Client: An arginine sits on a strand of my target, beside a patch of hydrophobic helix residues, and my nanobody rests a tyrosine against both. The target is TraE, a type IV conjugative transfer system protein from Acinetobacter baumannii.

The target sequence is: VLARSVKTIIKPSDNSGPTYILGSTSANKEYYLDFSNYVINYLFNVTPINVSKNFEKILGITCEPSFPQIQKYLSQSEAQIKREGLTSVWSSSGAFTFQEADKAITIEGTRKTYLADRLVSEKSQKIQTKFVMSKGTICLYSLNEVKDEIATQ

The starting nanobody is: AVQLQASGGGFVQPGGSLRLSCAASGFKNVPFLMGWFRQAPGKEREFVSAINLRGTTTYYADSVKGRFTISRDNSKNTVYLQMNSLRAEDTATYYCAANDDPYFLVDDPDWYDYWGQGTQVTVSS

In silico complex, binder last:
Amino acid sequence: VLARSVKTIIKPSDNSGPTYILGSTSANKEYYLDFSNYVINYLFNVTPINVSKNFEKILGITCEPSFPQIQKYLSQSEAQIKREGLTSVWSSSGAFTFQEADKAITIEGTRKTYLADRLVSEKSQKIQTKFVMSKGTICLYSLNEVKDEIATQ
Amino acid sequence: AVQLQASGGGFVQPGGSLRLSCAASGFKNVPFLMGWFRQAPGKEREFVSAINLRGTTTYYADSVKGRFTISRDNSKNTVYLQMNSLRAEDTATYYCAANDDPYFLVDDPDWYDYWGQGTQVTVSS
């Protein structure tokens, strides 16, 4: 008797969006990439006004074991954004990597930070998200910046 | 080049005081967060204190609250740590650190991008 994976294929009818392939414990990279972009956009496209609502969206998809650590990071970052009156804008480069074993997506992009209308920081970053998929449901397990500046030629 | 220069360490008896200074140079803008970590031999680097850009919010590890005071002089781009009522367990190398990013965990060294060389504090009876 062979055990077979049951997979759900989601294809928007005439939408230019990707086709998703979902199993109970995994999905194709396009599904994970879209959730990674969802997280990073809500994390890094913020103002003092919208940051609380944005971070609630991230916490809403956060795995239970990871919730205390991610909540602490978001809470401290939110306090800084509000206290200093900062605006953050994220621009993805389009480059990413996918590590299937860990369900990890690393997205490259540039984050600009403004105080009022003055640019005060511009950083090129690699942001890694890891996900868990269980019973067809995805959650954010970890969120890290990949700091690999030693590899300068 | 960004540099953080820590100074003010030394030898002191229990109950004594020291004032550490950390001068920052080479930053394009004033860092959002500056602070202090310490590391005793055989132990992990641990958070001591931090202060935000405007000097309006301070953070302290529980072990130093009430004894240590952090302050900032943005005209000199310098952070000070006044350490009073020093104890033997405060003996460590003290490192100044900075982060020019509003996204951080204040007590996690992985979230600080810039580090000074450290200054030794020795508290001995």

Consultant: Those are the target's Arg111 and the binder's Tyr103, numbering straight along each chain and not by an antibody scheme. Every structure and binding change here comes from a computational model, not from measurement. Each variant is made from the best design so far, the incumbent, and compared with it.

Client: Tell me whether Y103F, in CDR3, leaves the nanobody binding better or worse than the starting design.

Consultant: Neither; predicted binding looks about equal, so the start remains the incumbent. The binder's Tyr103 lies against the target's Leu43, Phe44, Tyr73, Ser77, Ile81 and Arg111, and hydrogen bonds to the Leu43 backbone. Phenylalanine gives up that bond but keeps the packing and adds the target's Val46 and Ser88, which suggests the hydroxyl is dispensable.

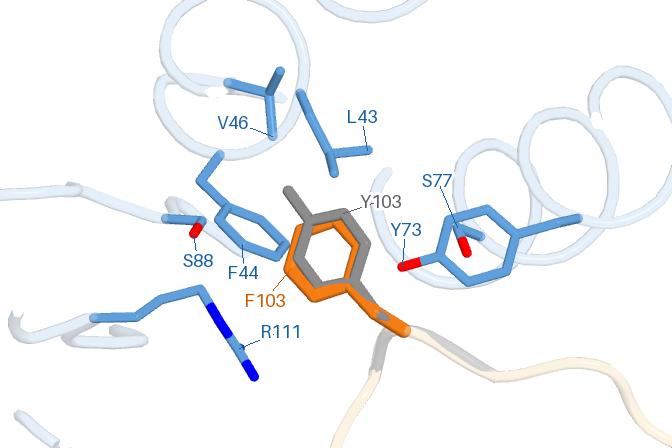
Y103F, with the old side chain gray, the new one orange, and target residues including Leu43, Phe44 and Arg111 blue. Here and below, any dashes link polar atoms that lie close in one sampled model; some don't hold up in repeat predictions, and the text doesn't count them.

Client: Can you tell me whether L53E, in CDR2, damages the interface?

Consultant: No, binding is predicted to hold, though with no gain to displace the incumbent. The binder's Leu53 only grazes the target's Glu84, and glutamate finds no lasting partner, so this position seems to contribute little.

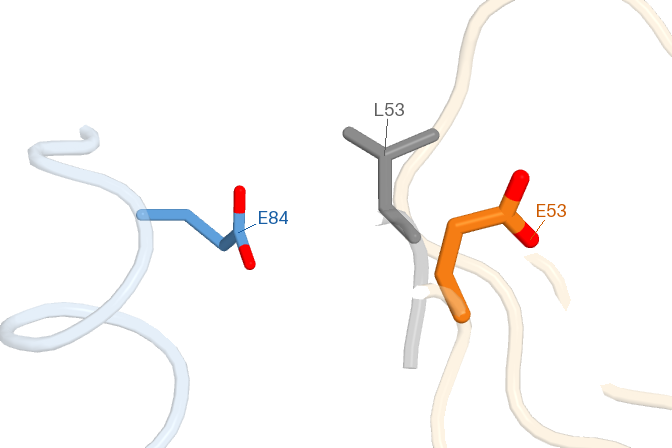
L53E beside the target's Glu84.

Client: What does N29D/D101Q, spanning CDR1 and CDR3, do to affinity?

Consultant: It lowers predicted affinity sharply. The binder's Asn29 touches the target's Val120 and hydrogen bonds to its backbone, while Asp101 forms salt bridges with the target's Arg111 and Lys123. The variant cannot be placed reliably on TraE. Adding a charge at one position or removing it at the other could be responsible, and the two can't be separated.

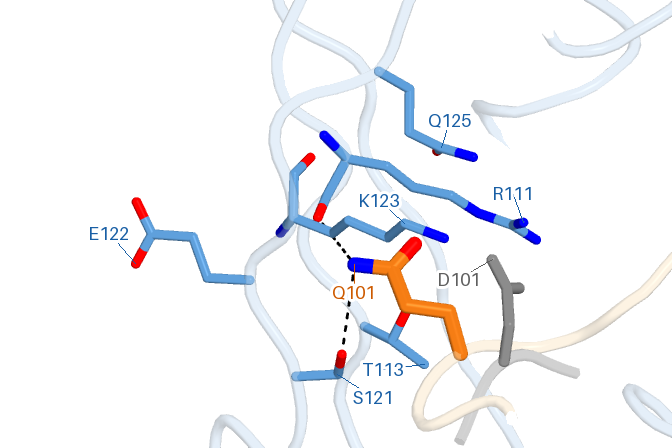
D101Q among target residues including Arg111, Ser121 and Lys123.

Client: Is binding better or worse with F32G, in CDR1?

Consultant: Far worse, by prediction. The binder's Phe32 makes a hydrophobic contact with the target's Leu86, and with glycine no dependable bound arrangement emerges. Glycine removes the side chain and frees the backbone, so both packing and loop shape may suffer.

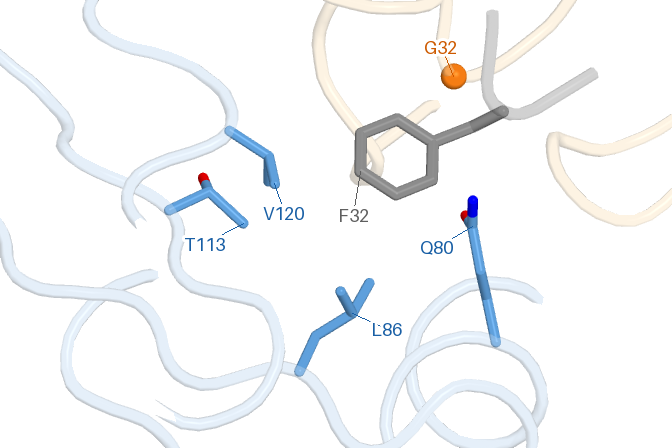
F32G with the target's Gln80, Leu86, Thr113 and Val120.

Client: Does V106Q, in CDR3, harm the interface?

Consultant: Yes, binding is expected to suffer. The binder's Val106 leans on the target's Gln76 and hydrogen bonds to it through its own backbone. Glutamine could keep that bond in principle, but the variant's placement is uncertain. Perhaps compact, branched valine holds the loop in shape better than a long polar side chain.

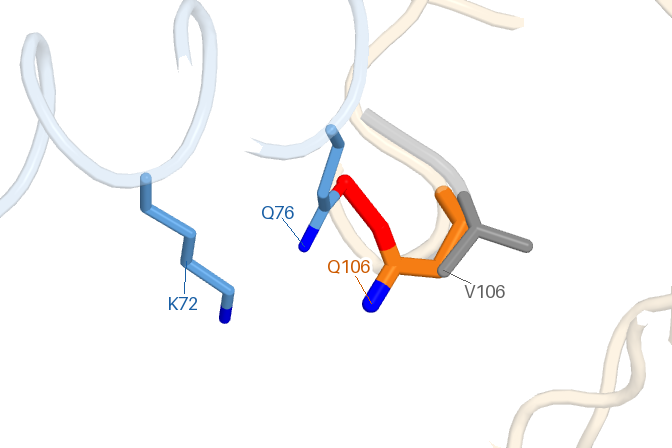
V106Q near the target's Lys72 and Gln76.

Client: How does N52F, in CDR2, affect affinity?

Consultant: It lowers computed affinity. The binder's Asn52 hydrogen bonds to the target's Glu84, which a phenylalanine side chain cannot do. The new contacts are unresolved, but a bulky nonpolar ring is plausibly a poor neighbor for that carboxylate.

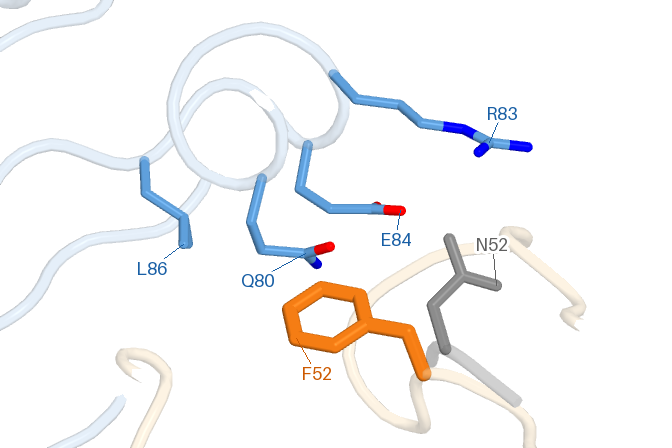
N52F with the target's Gln80, Arg83, Glu84 and Leu86.

Client: Tell me whether W111F, in CDR3, binds better or worse than the incumbent.

Consultant: Better, in the model, and it becomes the incumbent. The binder's Trp111 rests against the target's Tyr73, and Phe111 keeps that aromatic pairing. The smaller ring may fit more comfortably, though the contacts alone don't explain the gain.

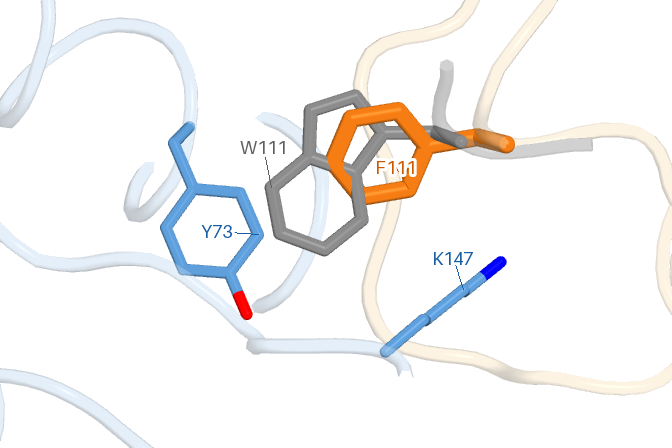
W111F beside the target's Tyr73 and Lys147.

Client: With W111F carried forward, would R54F/F104P, in CDR2 and CDR3, damage the interface?

Consultant: Yes, predicted binding suffers badly, and no trustworthy complex results. The binder's Arg54 forms a salt bridge with the target's Glu84. Its Phe104 covers the target's Gln76 and Gln80 and makes a backbone hydrogen bond to Ser77. Phenylalanine cannot replace the charge, while proline removes an aromatic ring and constrains the backbone. Either mutation could account for the loss.

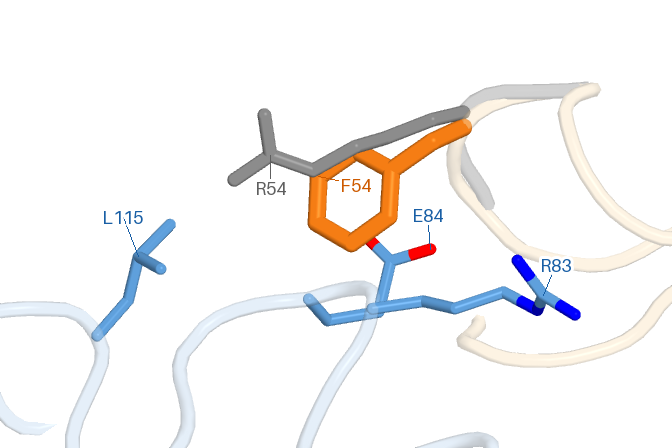
R54F, with the variant laid onto the earlier design's pose, near the target's Arg83, Glu84 and Leu115.

Client: What does Y103F do to affinity now that the binder has Phe111?

Consultant: Nothing meaningful; predicted affinity holds steady, and Tyr103 stays. The hydrogen bond to the target's Leu43 backbone disappears again, while the ring keeps its neighbors and picks up the target's Val46. In both backgrounds, ring packing appears to be enough.

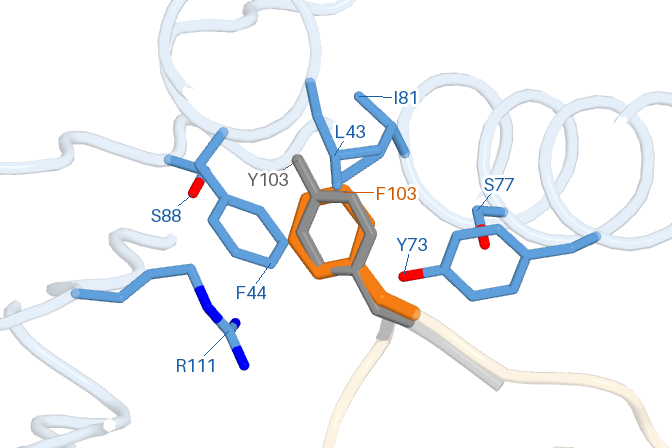
Y103F among target residues including Leu43, Phe44, Tyr73 and Ile81.

Client: Does V30S, in CDR1, leave binding better or worse?

Consultant: Better, as modelled, so V30S joins W111F in the incumbent. Neither valine nor serine has a persistent contact with TraE here, although elsewhere the binder's Phe104 gains packing against the target's Ser77. A small polar residue might suit the loop better, but no direct contact accounts for the result.

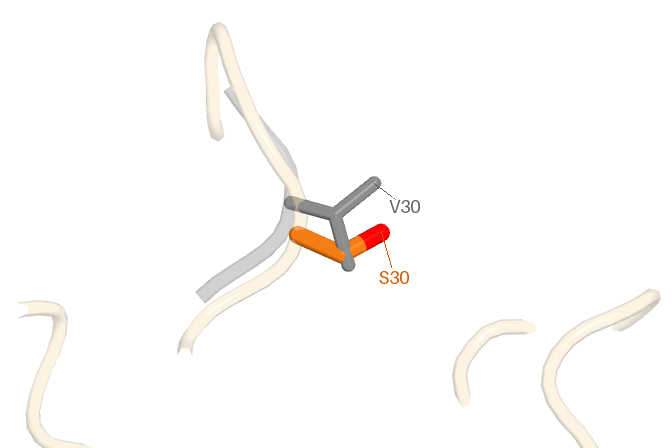
V30S, with no target residue close enough to be drawn.

Client: Would you be able to tell me whether P31I/D101S, in CDR1 and CDR3, damages the interface?

Consultant: No, it is predicted to benefit binding, and both mutations are carried forward. Binder position 31 has no stable target contact before or after. At 101, salt bridges to the target's Arg111 and Lys123 give way to a serine hydrogen bond with Arg111.

Meanwhile, CDR1 engages a target strand more closely. The binder's Ser30 pairs backbone to backbone with Val120, and its Asn29 reaches Ser121 and the Glu122 backbone. Some packing is lost, between the binder's Phe32 and the target's Gln80 and Glu84, and between its Phe104 and the target's Ser77. Removing proline may let CDR1 settle against the strand, but neither mutation can take the credit alone.

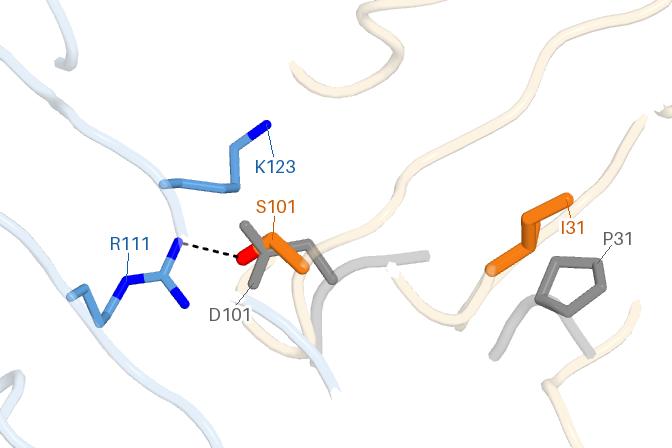
P31I/D101S with the target's Arg111 and Lys123.

Client: What does F32S do to this incumbent's affinity?

Consultant: It greatly lowers expected affinity. The binder's Phe32 now sits against the target's Leu86 and Ser121, and with serine the model cannot settle on a binding mode. Together with the glycine result, this suggests that a small residue cannot stand in for the ring.

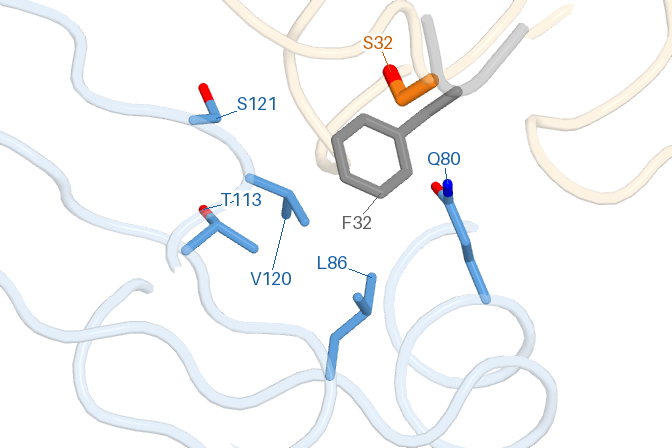
F32S near target residues including Leu86, Val120 and Ser121.

Client: Tell me whether F32Y/Y103R leaves binding better or worse.

Consultant: Far worse in the prediction, with no reliable placement. F32Y adds a hydroxyl to the ring that meets the target's Leu86 and Ser121. Y103R swaps the ring in the hydrophobic patch for a positive charge, potentially close to the target's Arg111. That looks unfavorable, but F32Y may contribute too.

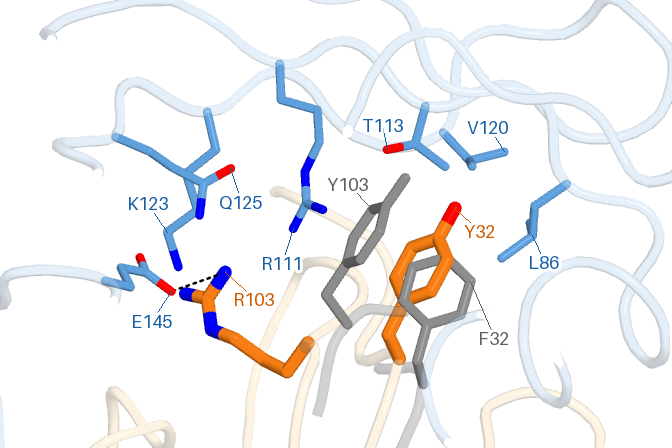
F32Y/Y103R with target residues including Leu86, Arg111, Val120 and Lys123.

Client: Does S101W, in CDR3, hurt the interface?

Consultant: Yes, modelled binding suffers. Tryptophan trades serine's hydrogen bond to the target's Arg111 for packing against Arg111 and Phe44. The binder's Phe32 gains contact with the target's Val120, but its Tyr103 loses contact with Arg111. The large ring may be competing with Tyr103 for the same surface.

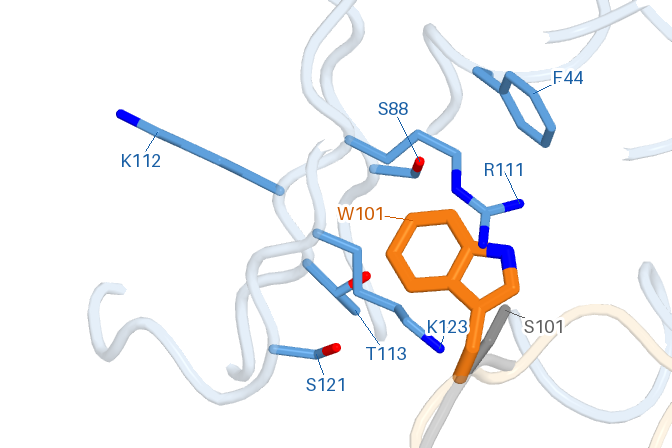
S101W among target residues including Phe44, Ser88 and Arg111.

Client: And what does S101T do to affinity?

Consultant: It lowers predicted affinity steeply. Threonine keeps a hydroxyl, yet loses the hydrogen bond and only brushes the target's Arg111, Lys123 and Gln125. The binder's Asp100, Pro102 and Tyr103 lose packing against the target's Lys123, Leu86 and Ser88, respectively. New contacts, including a Pro102 backbone bond to Arg111, apparently don't compensate. Branching next to the backbone may shift the loop; size alone cannot be the reason, since tryptophan costs less.

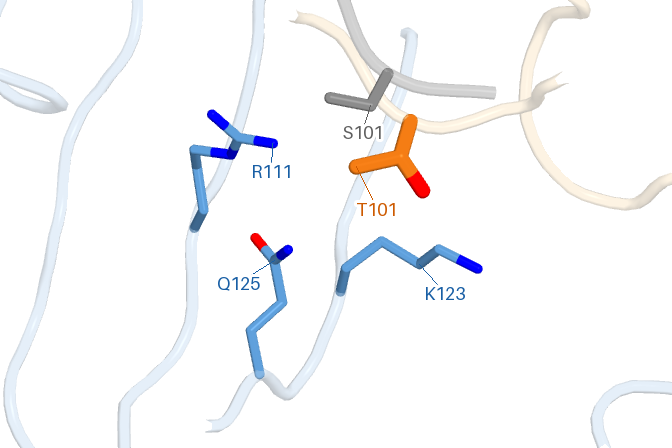
S101T with the target's Arg111, Lys123 and Gln125.

Client: Is Y103A better or worse for binding than the incumbent?

Consultant: Far worse, as computed. Alanine gives up tyrosine's broad packing and its bond to the target's Leu43, and scarcely reaches Ser77, Gln80 and Arg111. Hydrogen bonds also disappear from the binder's Thr57 to the target's Arg83, and from its Phe104 backbone to Ser77. Since phenylalanine is tolerated, the missing ring is the likely cause.

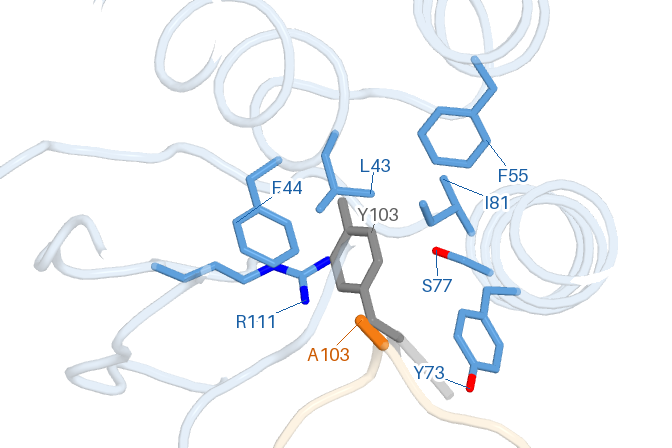
Y103A among target residues including Leu43, Phe44, Tyr73 and Arg111.

Client: Which design comes out best overall?

Consultant: The one carrying V30S/P31I/D101S/W111F. It is predicted to bind far better than the start, and its interface is modelled with confidence.

Its sequence is: AVQLQASGGGFVQPGGSLRLSCAASGFKNSIFLMGWFRQAPGKEREFVSAINLRGTTTYYADSVKGRFTISRDNSKNTVYLQMNSLRAEDTATYYCAANDSPYFLVDDPDFYDYWGQGTQVTVSS

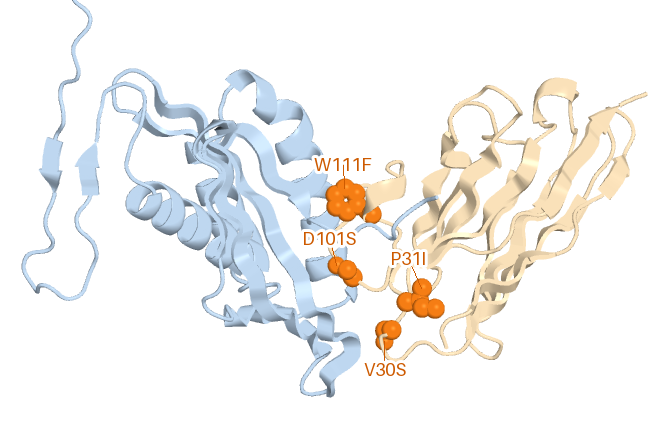
The whole final complex, with the target pale blue, the binder pale orange, and the V30S/P31I/D101S/W111F side chains as orange spheres.

Client: So what does this target want from a binder?

Consultant: The predictions favor aromatic anchors: tyrosine or phenylalanine at binder position 103, against the target's Leu43, Phe44, Tyr73 and Ile81, and phenylalanine at 32, against its Leu86. At binder position 111, they prefer phenylalanine to tryptophan beside the target's Tyr73.

Around those anchors, they favor well-fitted polar contacts. Serine at 101 suits the target's Arg111 better than threonine or tryptophan, though its advantage over aspartate is seen only together with Ile31. Serine is preferred to valine at 30, in a CDR1 that ends up bonded to the target strand from Val120 to Glu122. The best design also keeps Asn52 and Arg54 facing the target's Glu84, and Phe104 and Val106 along its Gln76. Binder aspartates 100, 107 and 113 pair with target lysines, although no variant tests them.

The predictions argue against shrinking the rings at 32 or 103 to small residues, placing threonine or tryptophan at 101, putting phenylalanine at 52, or replacing Val106 with glutamine. N29D/D101Q, R54F/F104P and F32Y/Y103R are also strongly disfavored, but that evidence applies only to the pairs.